The starting design is a minibinder of 86 residues, modelled against the energy transducer TonB from Betaproteobacteria.

Target sequence: MVDPSKCGKPPYPSASQRNEEEGVVTLAFLIGVDGTVLDAKVQKSSGYPELDKAARDGLSLCKFKPATVDGAPEQSWTKMQYVWKLQ

Starting binder: DNKSEVEEFELSVDREGGRVLLSVRILLKKPNGKLRWEIVGFIMSDSPEEAEKVLEDMKKELEEEEELRPVAEKIIEKFKKIIKEQ

The predicted pose of the binder on its target:
């Protein structure tokens, strides 16, 4: 699974914060056999490109459990949703 | 015979400093008989309340895959139960 203490928390983009932009971005990550993110796509936009980019770039630093077939790790695409919410 | 079937699923809910990390892995039996573990859903939020709202979207996405449809509601119900126990 993902280790929360080692999963980068993307900073809120300053312009988005000033403009009070919020939303949920859906990302597709290609997870390598060692659990690293090899590729990242915005599958469904939050509605705000800067929020999408910040989440994609920041969360690409996380480690994930890779897919396995009979115990052998494989590359796979997975989805991730990140919630941008102002306090 | 011709379809993957869900054999098991594993949920994870992590909290740290008010942040919620939800993930689900499933064990699929492929048509060729091989067993595959894979992540099929993942949510990160600063708020348990907002994460719970996103679970309905996750349910819909799981239900779009024929192999996952039979277990989608059960997965979401278990996430909600775990979140409420905190």
């Amino acid at each position: 699974m993902v280790d929360p203490s080692k999963c980068g928390k993307p900073p809120y983009p300053s312009a988005s914060q000033r403009n009070e932009e919020e939303g949920v971005v859906t990302l597709a990550f290609l997870i390598g056999v060692d659990g690293t993110v090899l590729d990242a796509k915005v599958q469904k936009s939050s509605g705000y490109p800067e929020l999408d980019k910040a989440a994609r770039d920041g969360l690409s630093l996380c480690k994930f459990k890779p897919a396995t077939v009979d115990g052998a790790p494989e590359q796979s695409w997975t989805k991730m949703q990140y919630v941008w919410k102002l306090q | 015979d011709n379809k993957s079937e869900v054999e098991e699923f594993e949920l994870s809910v992590d909290r740290e400093g008010g942040r919620v990390l939800l993930s689900v892995r499933i064990l699929l039996k492929k048509p060729n008989g091989k067993l595959r573990w894979e992540i099929v859903g993942f949510i990160m939020s600063d708020s348990p309340e907002e994460a719970e709202k996103v679970l309905e979207d996750m349910k819909k996405e799981l239900e779009e895959e024929e192999e996952l449809r039979p277990v989608a509601e059960k997965i979401i119900e278990k996430f909600k139960k775990i979140i409420k126990e905190q």

The binder's third strand runs along the target, pairing backbones with target Thr68, Asp70, Gln81 and Val83. Its first two strands meet the target's N-terminal loop, while its first helix lies by target Val24, Lys79 and Lys85.

All structures here are modelled, and each effect comes from a computed assessment of the interface rather than a measurement. Every variant is compared with the parent sequence, the best design so far. Substitutions are always in the binder, and the residues they contact belong to the target.

## Variant 1: position 19

Q: Loop residue Arg19 hydrogen-bonds to the backbone of target Pro4. What does Arg19→Trp do?

A: It is predicted to be tolerated, and the parent stays. The ring rests against Pro4, Gly8 and Lys9, perhaps compensating for the lost bond.

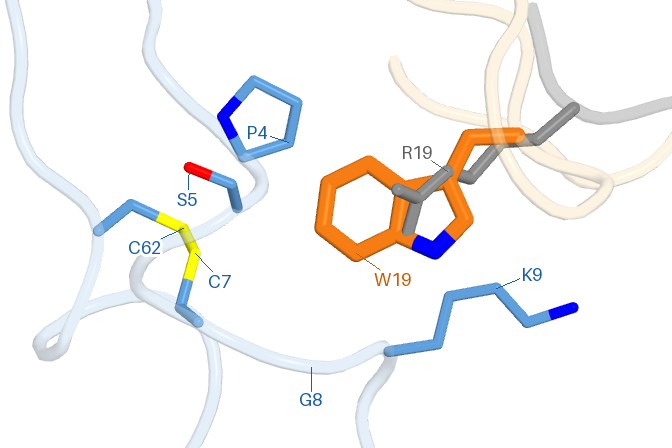
Arg19→Trp near Pro4, Gly8 and Lys9, with the old side chain gray, the new one orange and target residues blue. These views use one predicted model apiece and draw its polar contacts as dashes; the text goes by what most predictions agree on, which may be fewer bonds.

## Variant 2: position 45

Q: Ser45, in the third strand, lies against target Val83. How does Ser45→Ala fare?

A: It is predicted to be highly advantageous and becomes the parent sequence. Alanine keeps the contact, and binder Glu64 gains a salt bridge to Lys79. A small nonpolar side chain probably suits the valine better than a hydroxyl does.

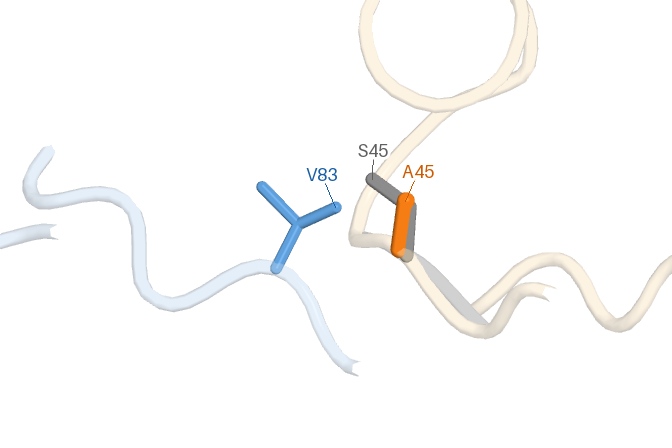
Ser45→Ala beside target Val83.

## Variant 3: position 44

Q: Met44 reaches from the third strand to target Cys7, Lys9, Leu59 and Tyr82. What follows from Met44→Asp?

A: The substitution is predicted to be damaging. Backbone bonds to Gln81 and Val83 survive, but of those side-chain partners only Tyr82 remains. Aspartate seems too short and polar for this largely hydrophobic pocket.

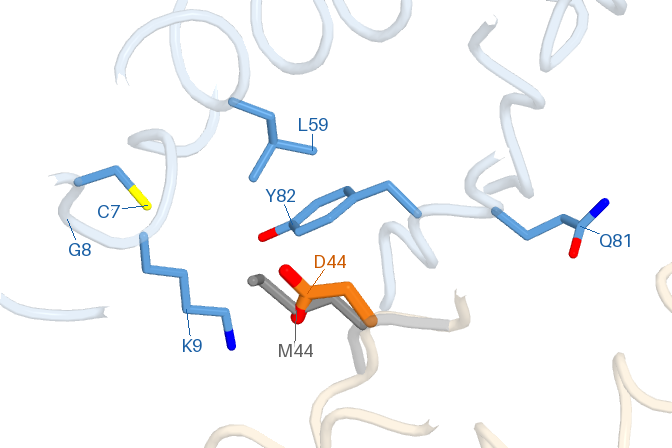
Met44→Asp among target Cys7, Lys9, Leu59 and Tyr82.

## Variant 4: position 54

Q: Val54, on the first helix, touches target Val24 and Gln81. What about Val54→Asn?

A: This is predicted to be severely damaging. Asparagine leaves both partners for Val83. Its amide likely fits poorly on a patch formed by valines.

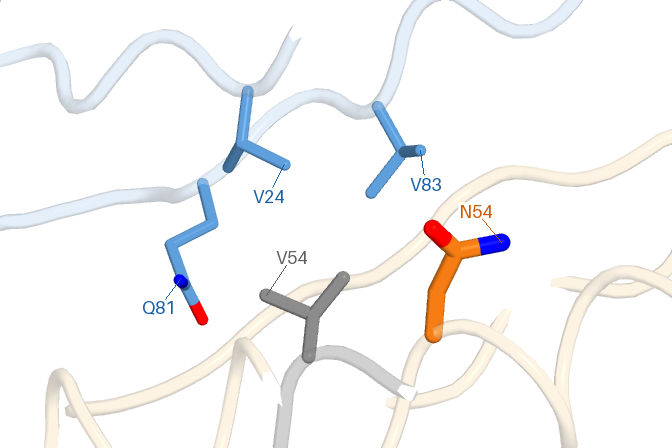
Val54→Asn near target Val24, Gln81 and Val83.

## Variant 5: position 44

Q: Met44→Asn puts a neutral amide into the pocket by target Cys7, Leu59 and Tyr82. What happens?

A: The variant is predicted to be very damaging. Asparagine hydrogen-bonds to the backbone of Cys7 and Gly8, but loses Leu59, Tyr82 and the strand pairing at this position, and the binder shifts. Since both polar replacements suffer, lost hydrophobic bulk is a likelier cause than charge alone.

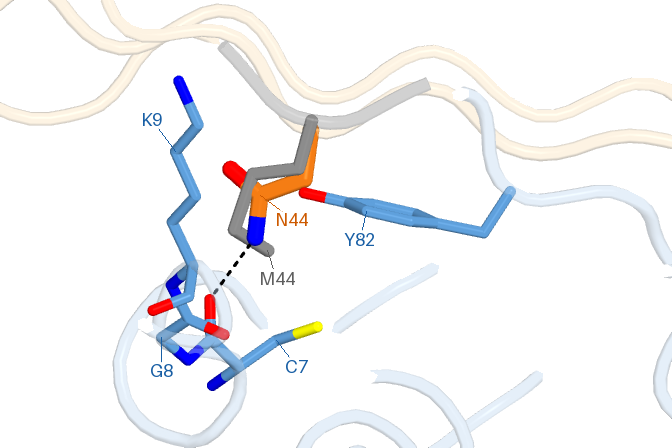
Met44→Asn near target Cys7, Gly8, Lys9 and Tyr82, with the old binder laid onto the new pose.

## Variant 6: position 43

Q: Ile43, in the third strand, only grazes target Gln81. How does Ile43→Tyr turn out?

A: It is predicted to be severely damaging, and the binder can no longer be placed reliably. No contacts explain this, though a large ring might disturb the binder's own packing.

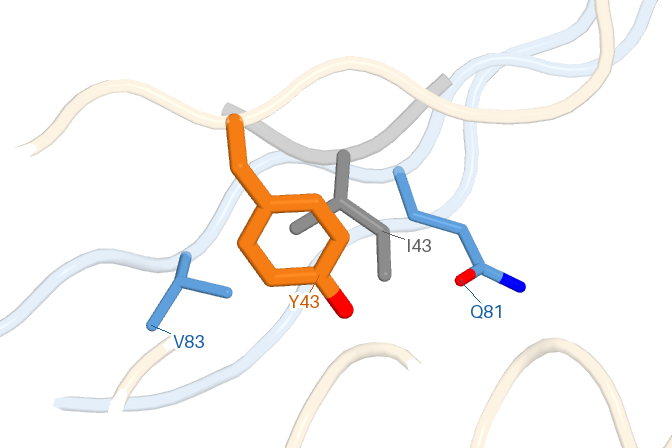
Ile43→Tyr near target Gln81 and Val83.

## Variant 7: position 45

Q: Ala45 sits against target Val83. What is the effect of Ala45→Pro?

A: Proline is predicted to be strongly damaging. It touches Val83 and Lys85, but the binder moves on the target. Its constrained backbone and missing amide hydrogen probably distort the strand.

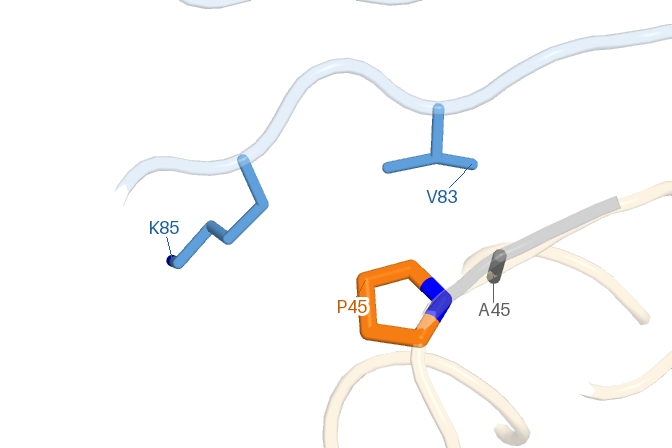
Ala45→Pro beside target Val83 and Lys85.

## Variant 8: position 42

Q: Phe42 contacts target Phe64, Thr78 and Met80, while its backbone pairs with Lys79 and Gln81. What does Phe42→Glu do?

A: It is predicted to be tolerated, leaving the parent in place. Glutamate keeps all these contacts except Thr78, suggesting that the backbone matters more here than the ring.

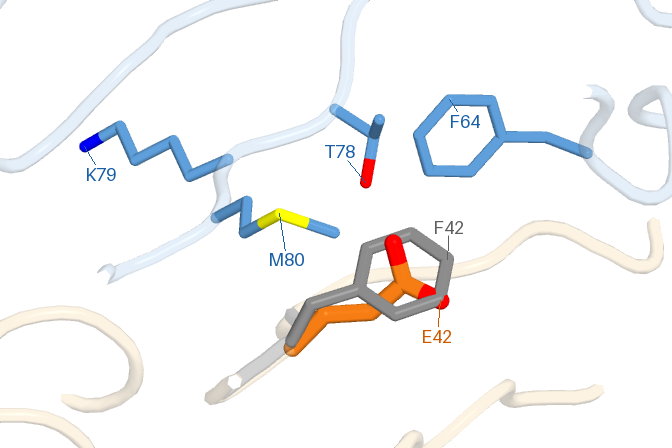
Phe42→Glu among target Phe64, Thr78, Lys79 and Met80.

## Variant 9: positions 35 and 58

Q: Leu35 bonds to target Asp70 through its backbone, and helix residue Met58 brushes Gln81. How does Leu35→Trp + Met58→Tyr fare?

A: The pair is predicted to be very damaging. Both positions keep their contacts, but binder Glu61 and Glu64 lose their salt bridges to Lys79. Tyrosine may nudge the helix, although neither substitution is isolated.

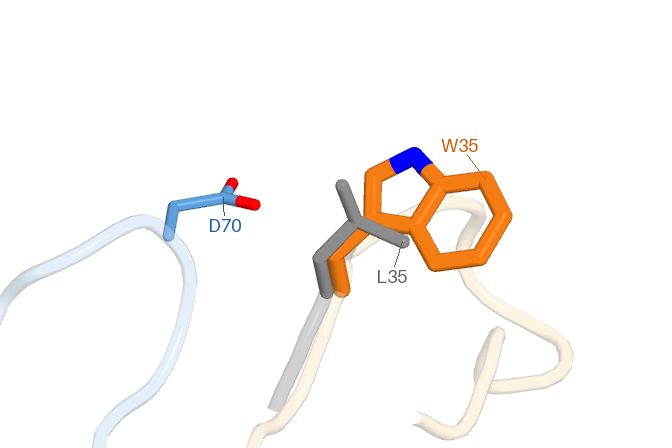
Leu35→Trp beside target Asp70.

## Variant 10: position 50

Q: Glu50, on the first helix, lies against target Lys85. What comes of Glu50→Val?

A: This is predicted to be heavily damaging. Valine still touches Lys85, but binder Phe42 loses its backbone bond to Lys79. Removing a negative charge beside the lysine is a plausible cause, as is valine's poorer fit in helices.

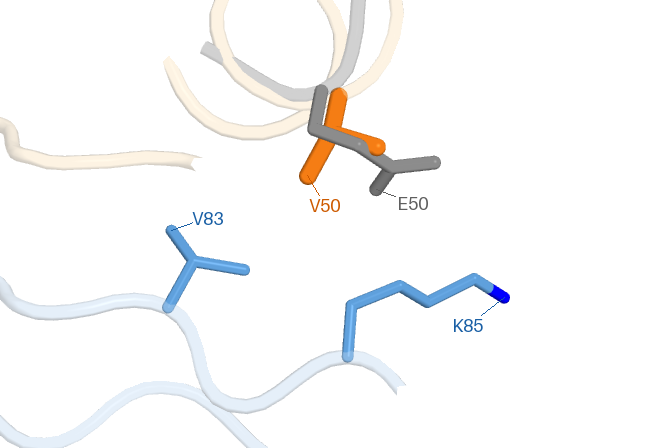
Glu50→Val near target Val83 and Lys85.

## Variant 11: positions 19 and 45

Q: Arg19 now bonds to the backbone of target Cys7 and touches Lys9, while Ala45 meets Val83. What about Arg19→Lys + Ala45→Glu?

A: Together they are predicted to be severely damaging. Lys19 finds no stable partner, Glu45 trades Val83 for a salt bridge to Lys9, and the binder shifts. Losing the nonpolar contact may be costly, but the effects cannot be separated.

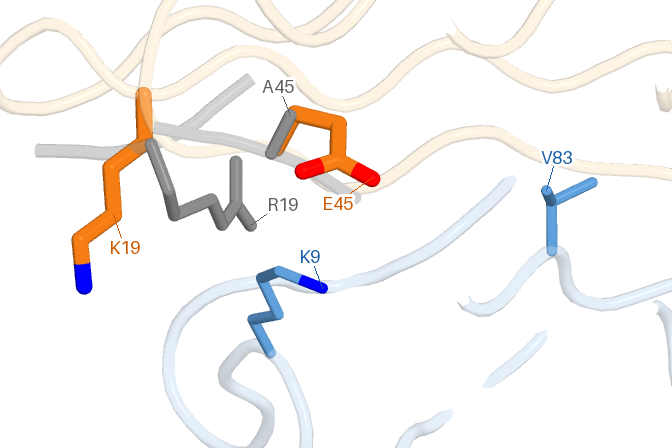
Arg19→Lys + Ala45→Glu near target Lys9 and Val83, with the old binder laid onto the new pose.

## Variant 12: positions 50 and 57

Q: Glu50 touches target Lys85, and Asp57, along the same helix, skims Gln81. What does Glu50→Lys + Asp57→Glu do?

A: The variant is predicted to be strongly damaging, even though Glu57 forms a salt bridge to target Lys44. Lys50 remains against Lys85, putting like charges together. This fits a preference for an acid at position 50 without isolating it.

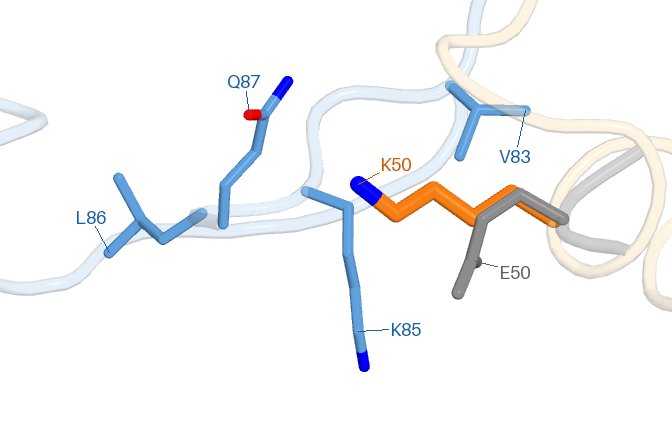
Glu50→Lys near target Val83, Lys85, Leu86 and Gln87.

## Variant 13: positions 42 and 58

Q: Phe42 meets target Phe64, Thr78 and Met80, and Met58 lightly touches Gln81. How does Phe42→Glu + Met58→Phe turn out?

A: It is predicted to be damaging. Glu42 makes the same contacts as when it was tolerated alone, which points to Phe58, at least in this combination. The ring still only brushes Gln81, so its contacts do not explain the loss.

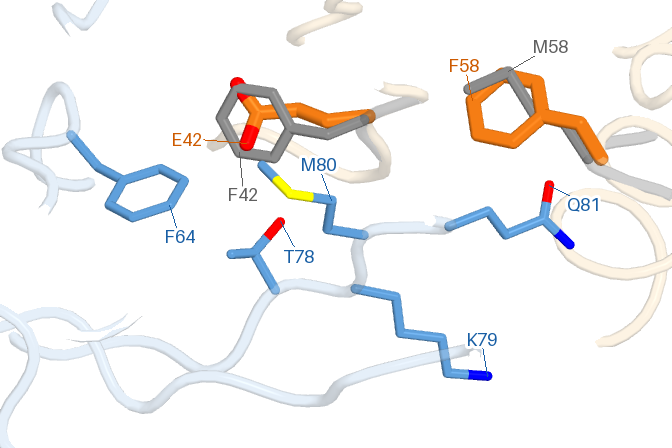
Phe42→Glu + Met58→Phe near target Phe64, Thr78, Met80 and Gln81.

## Variant 14: positions 14 and 16

Q: Neither Asp14 in the first strand nor Glu16 in the following loop has a lasting target contact. What follows from Asp14→Pro + Glu16→Met?

A: The combination is predicted to be damaging. Met16 reaches Pro4 and binder Pro14 grazes it, but binder Met44 loses Cys7 and Glu64 loses its bridge to Lys79. Proline may strain the strand, though it is not tested alone.

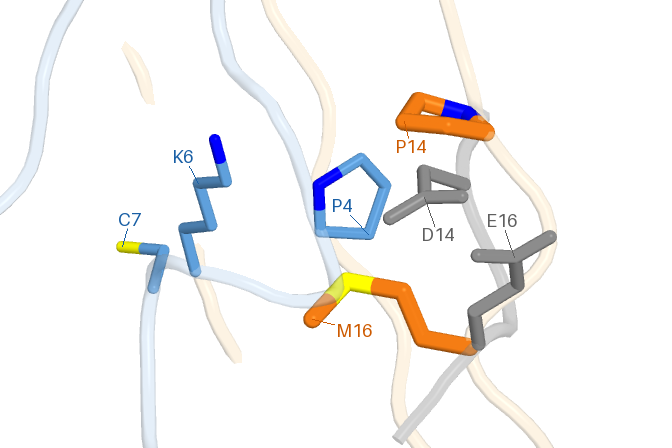
Asp14→Pro + Glu16→Met near target Pro4, Lys6 and Cys7.

## Variant 15: positions 19 and 38

Q: Arg19 contacts target Cys7 and Lys9, and Glu38, in the third strand, touches Ala67. What does reversing both charges with Arg19→Asp + Glu38→Arg do?

A: It is predicted to be tolerated, and the parent is kept. Asp19 forms a salt bridge to Lys9, while Arg38 adds Ser76 and a bond to the backbone of Trp77. These gains may simply offset the contacts lost with Cys7.

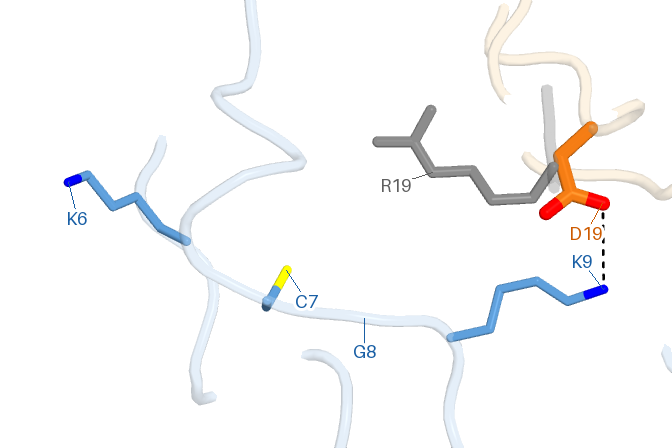
Arg19→Asp near target Lys6, Cys7, Gly8 and Lys9.

## Variant 16: positions 44 and 50

Q: Met44 occupies the pocket by target Cys7, Leu59 and Tyr82, and Glu50 meets Lys85. How does Met44→Asp + Glu50→Val fare?

A: Like Glu50→Val alone, it is predicted to be very damaging. Asp44 retains only Tyr82 and the backbone bond to Val83, while Val50 touches Val83 and Lys85. That extra nonpolar contact apparently cannot replace the pocket filling and the acid by Lys85.

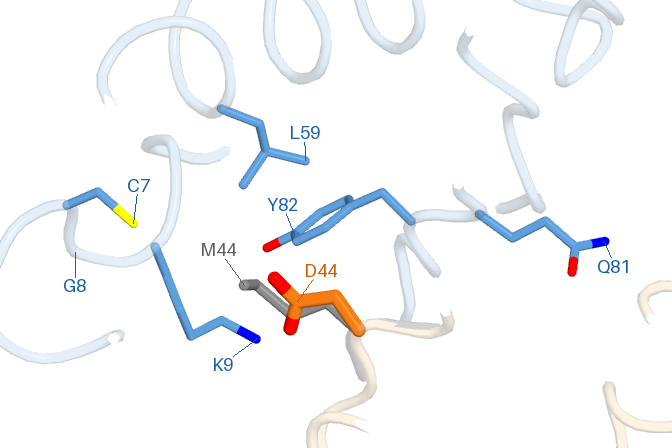
Met44→Asp among target Cys7, Leu59, Gln81 and Tyr82.

## Variant 17: positions 38 and 42

Q: Glu38 touches target Ala67, and Phe42 lies against Phe64, Thr78 and Met80. What about Glu38→Leu + Phe42→Ala?

A: This pair is predicted to be advantageous and becomes the parent sequence. Leu38 scarcely reaches Ala67, while Ala42 keeps Met80 and the backbone bonds to Lys79 and Gln81. Binder Ser12 gains Met1, and Asp14 and Arg19 gain Pro4. Removing the ring may let the target's N-terminal loop settle closer, but neither substitution can be credited alone.

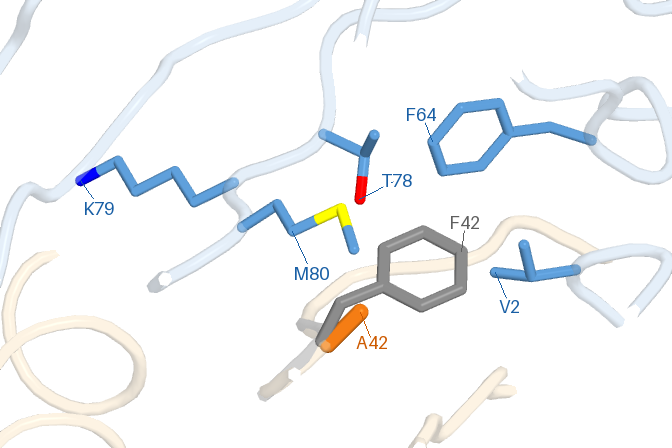
Phe42→Ala near target Val2, Phe64, Thr78 and Met80.

## Variant 18: position 37

Q: Trp37, in the third strand, pairs its backbone with target Thr68. What does Trp37→Arg do?

A: It is predicted to be tolerated, so the parent stands. Arginine keeps the same bond, which probably depends little on the side chain.

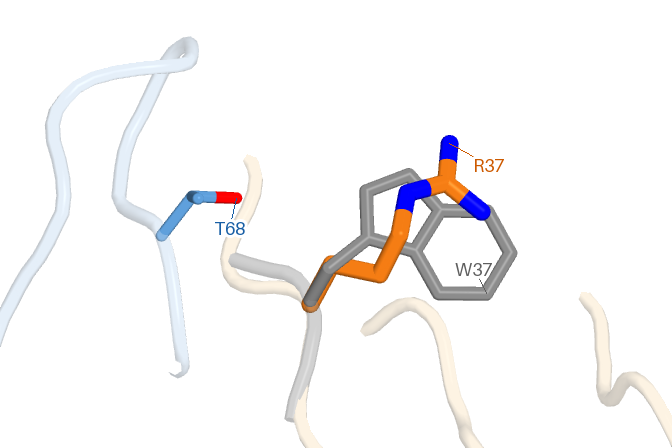
Trp37→Arg beside target Thr68.

## What the predictions favor

The best design carries Glu38→Leu + Phe42→Ala + Ser45→Ala. It is predicted to be highly advantageous relative to the start, with a confidently modelled interface.

Final binder: DNKSEVEEFELSVDREGGRVLLSVRILLKKPNGKLRWLIVGAIMADSPEEAEKVLEDMKKELEEEEELRPVAEKIIEKFKKIIKEQ

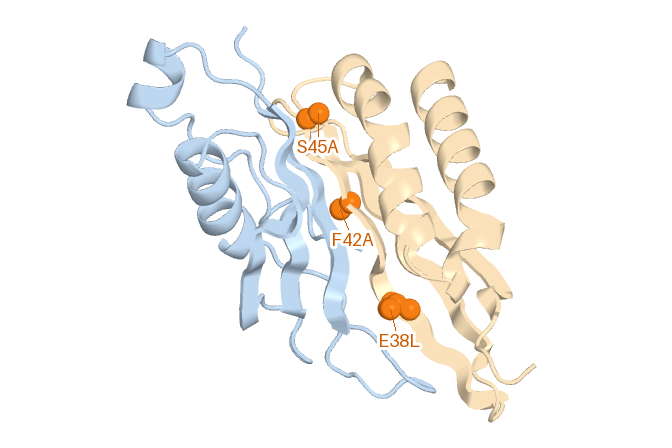
The final complex, with the target pale blue, the binder pale orange and side chains that differ from the start as orange spheres.

The predictions favor a binder strand whose positions 35, 37, 42 and 44 pair backbones with target Asp70, Thr68, Lys79, Gln81 and Val83. The preferred side chains are a long hydrophobic methionine at 44 for the pocket by Leu59 and Tyr82, a small nonpolar alanine at 45 against Val83, and valine at 54 by Val24. On the helix, glutamate is favored at 50 beside Lys85, and the best design also keeps Glu61 and Glu64 bridging to Lys79. Binder positions 19, 37 and 42 accept quite different side chains, and 42 needs no ring.

The models argue against short polar residues at 44 or 54, proline at 45, tyrosine at 43 and removing the acid at 50. Aromatic rings at 58 and glutamate at 45 are also suspect, though tested only in combinations. A new salt bridge is not enough by itself to predict stronger binding, and preserving the strand pairing and its neighboring nonpolar contacts appears to matter more.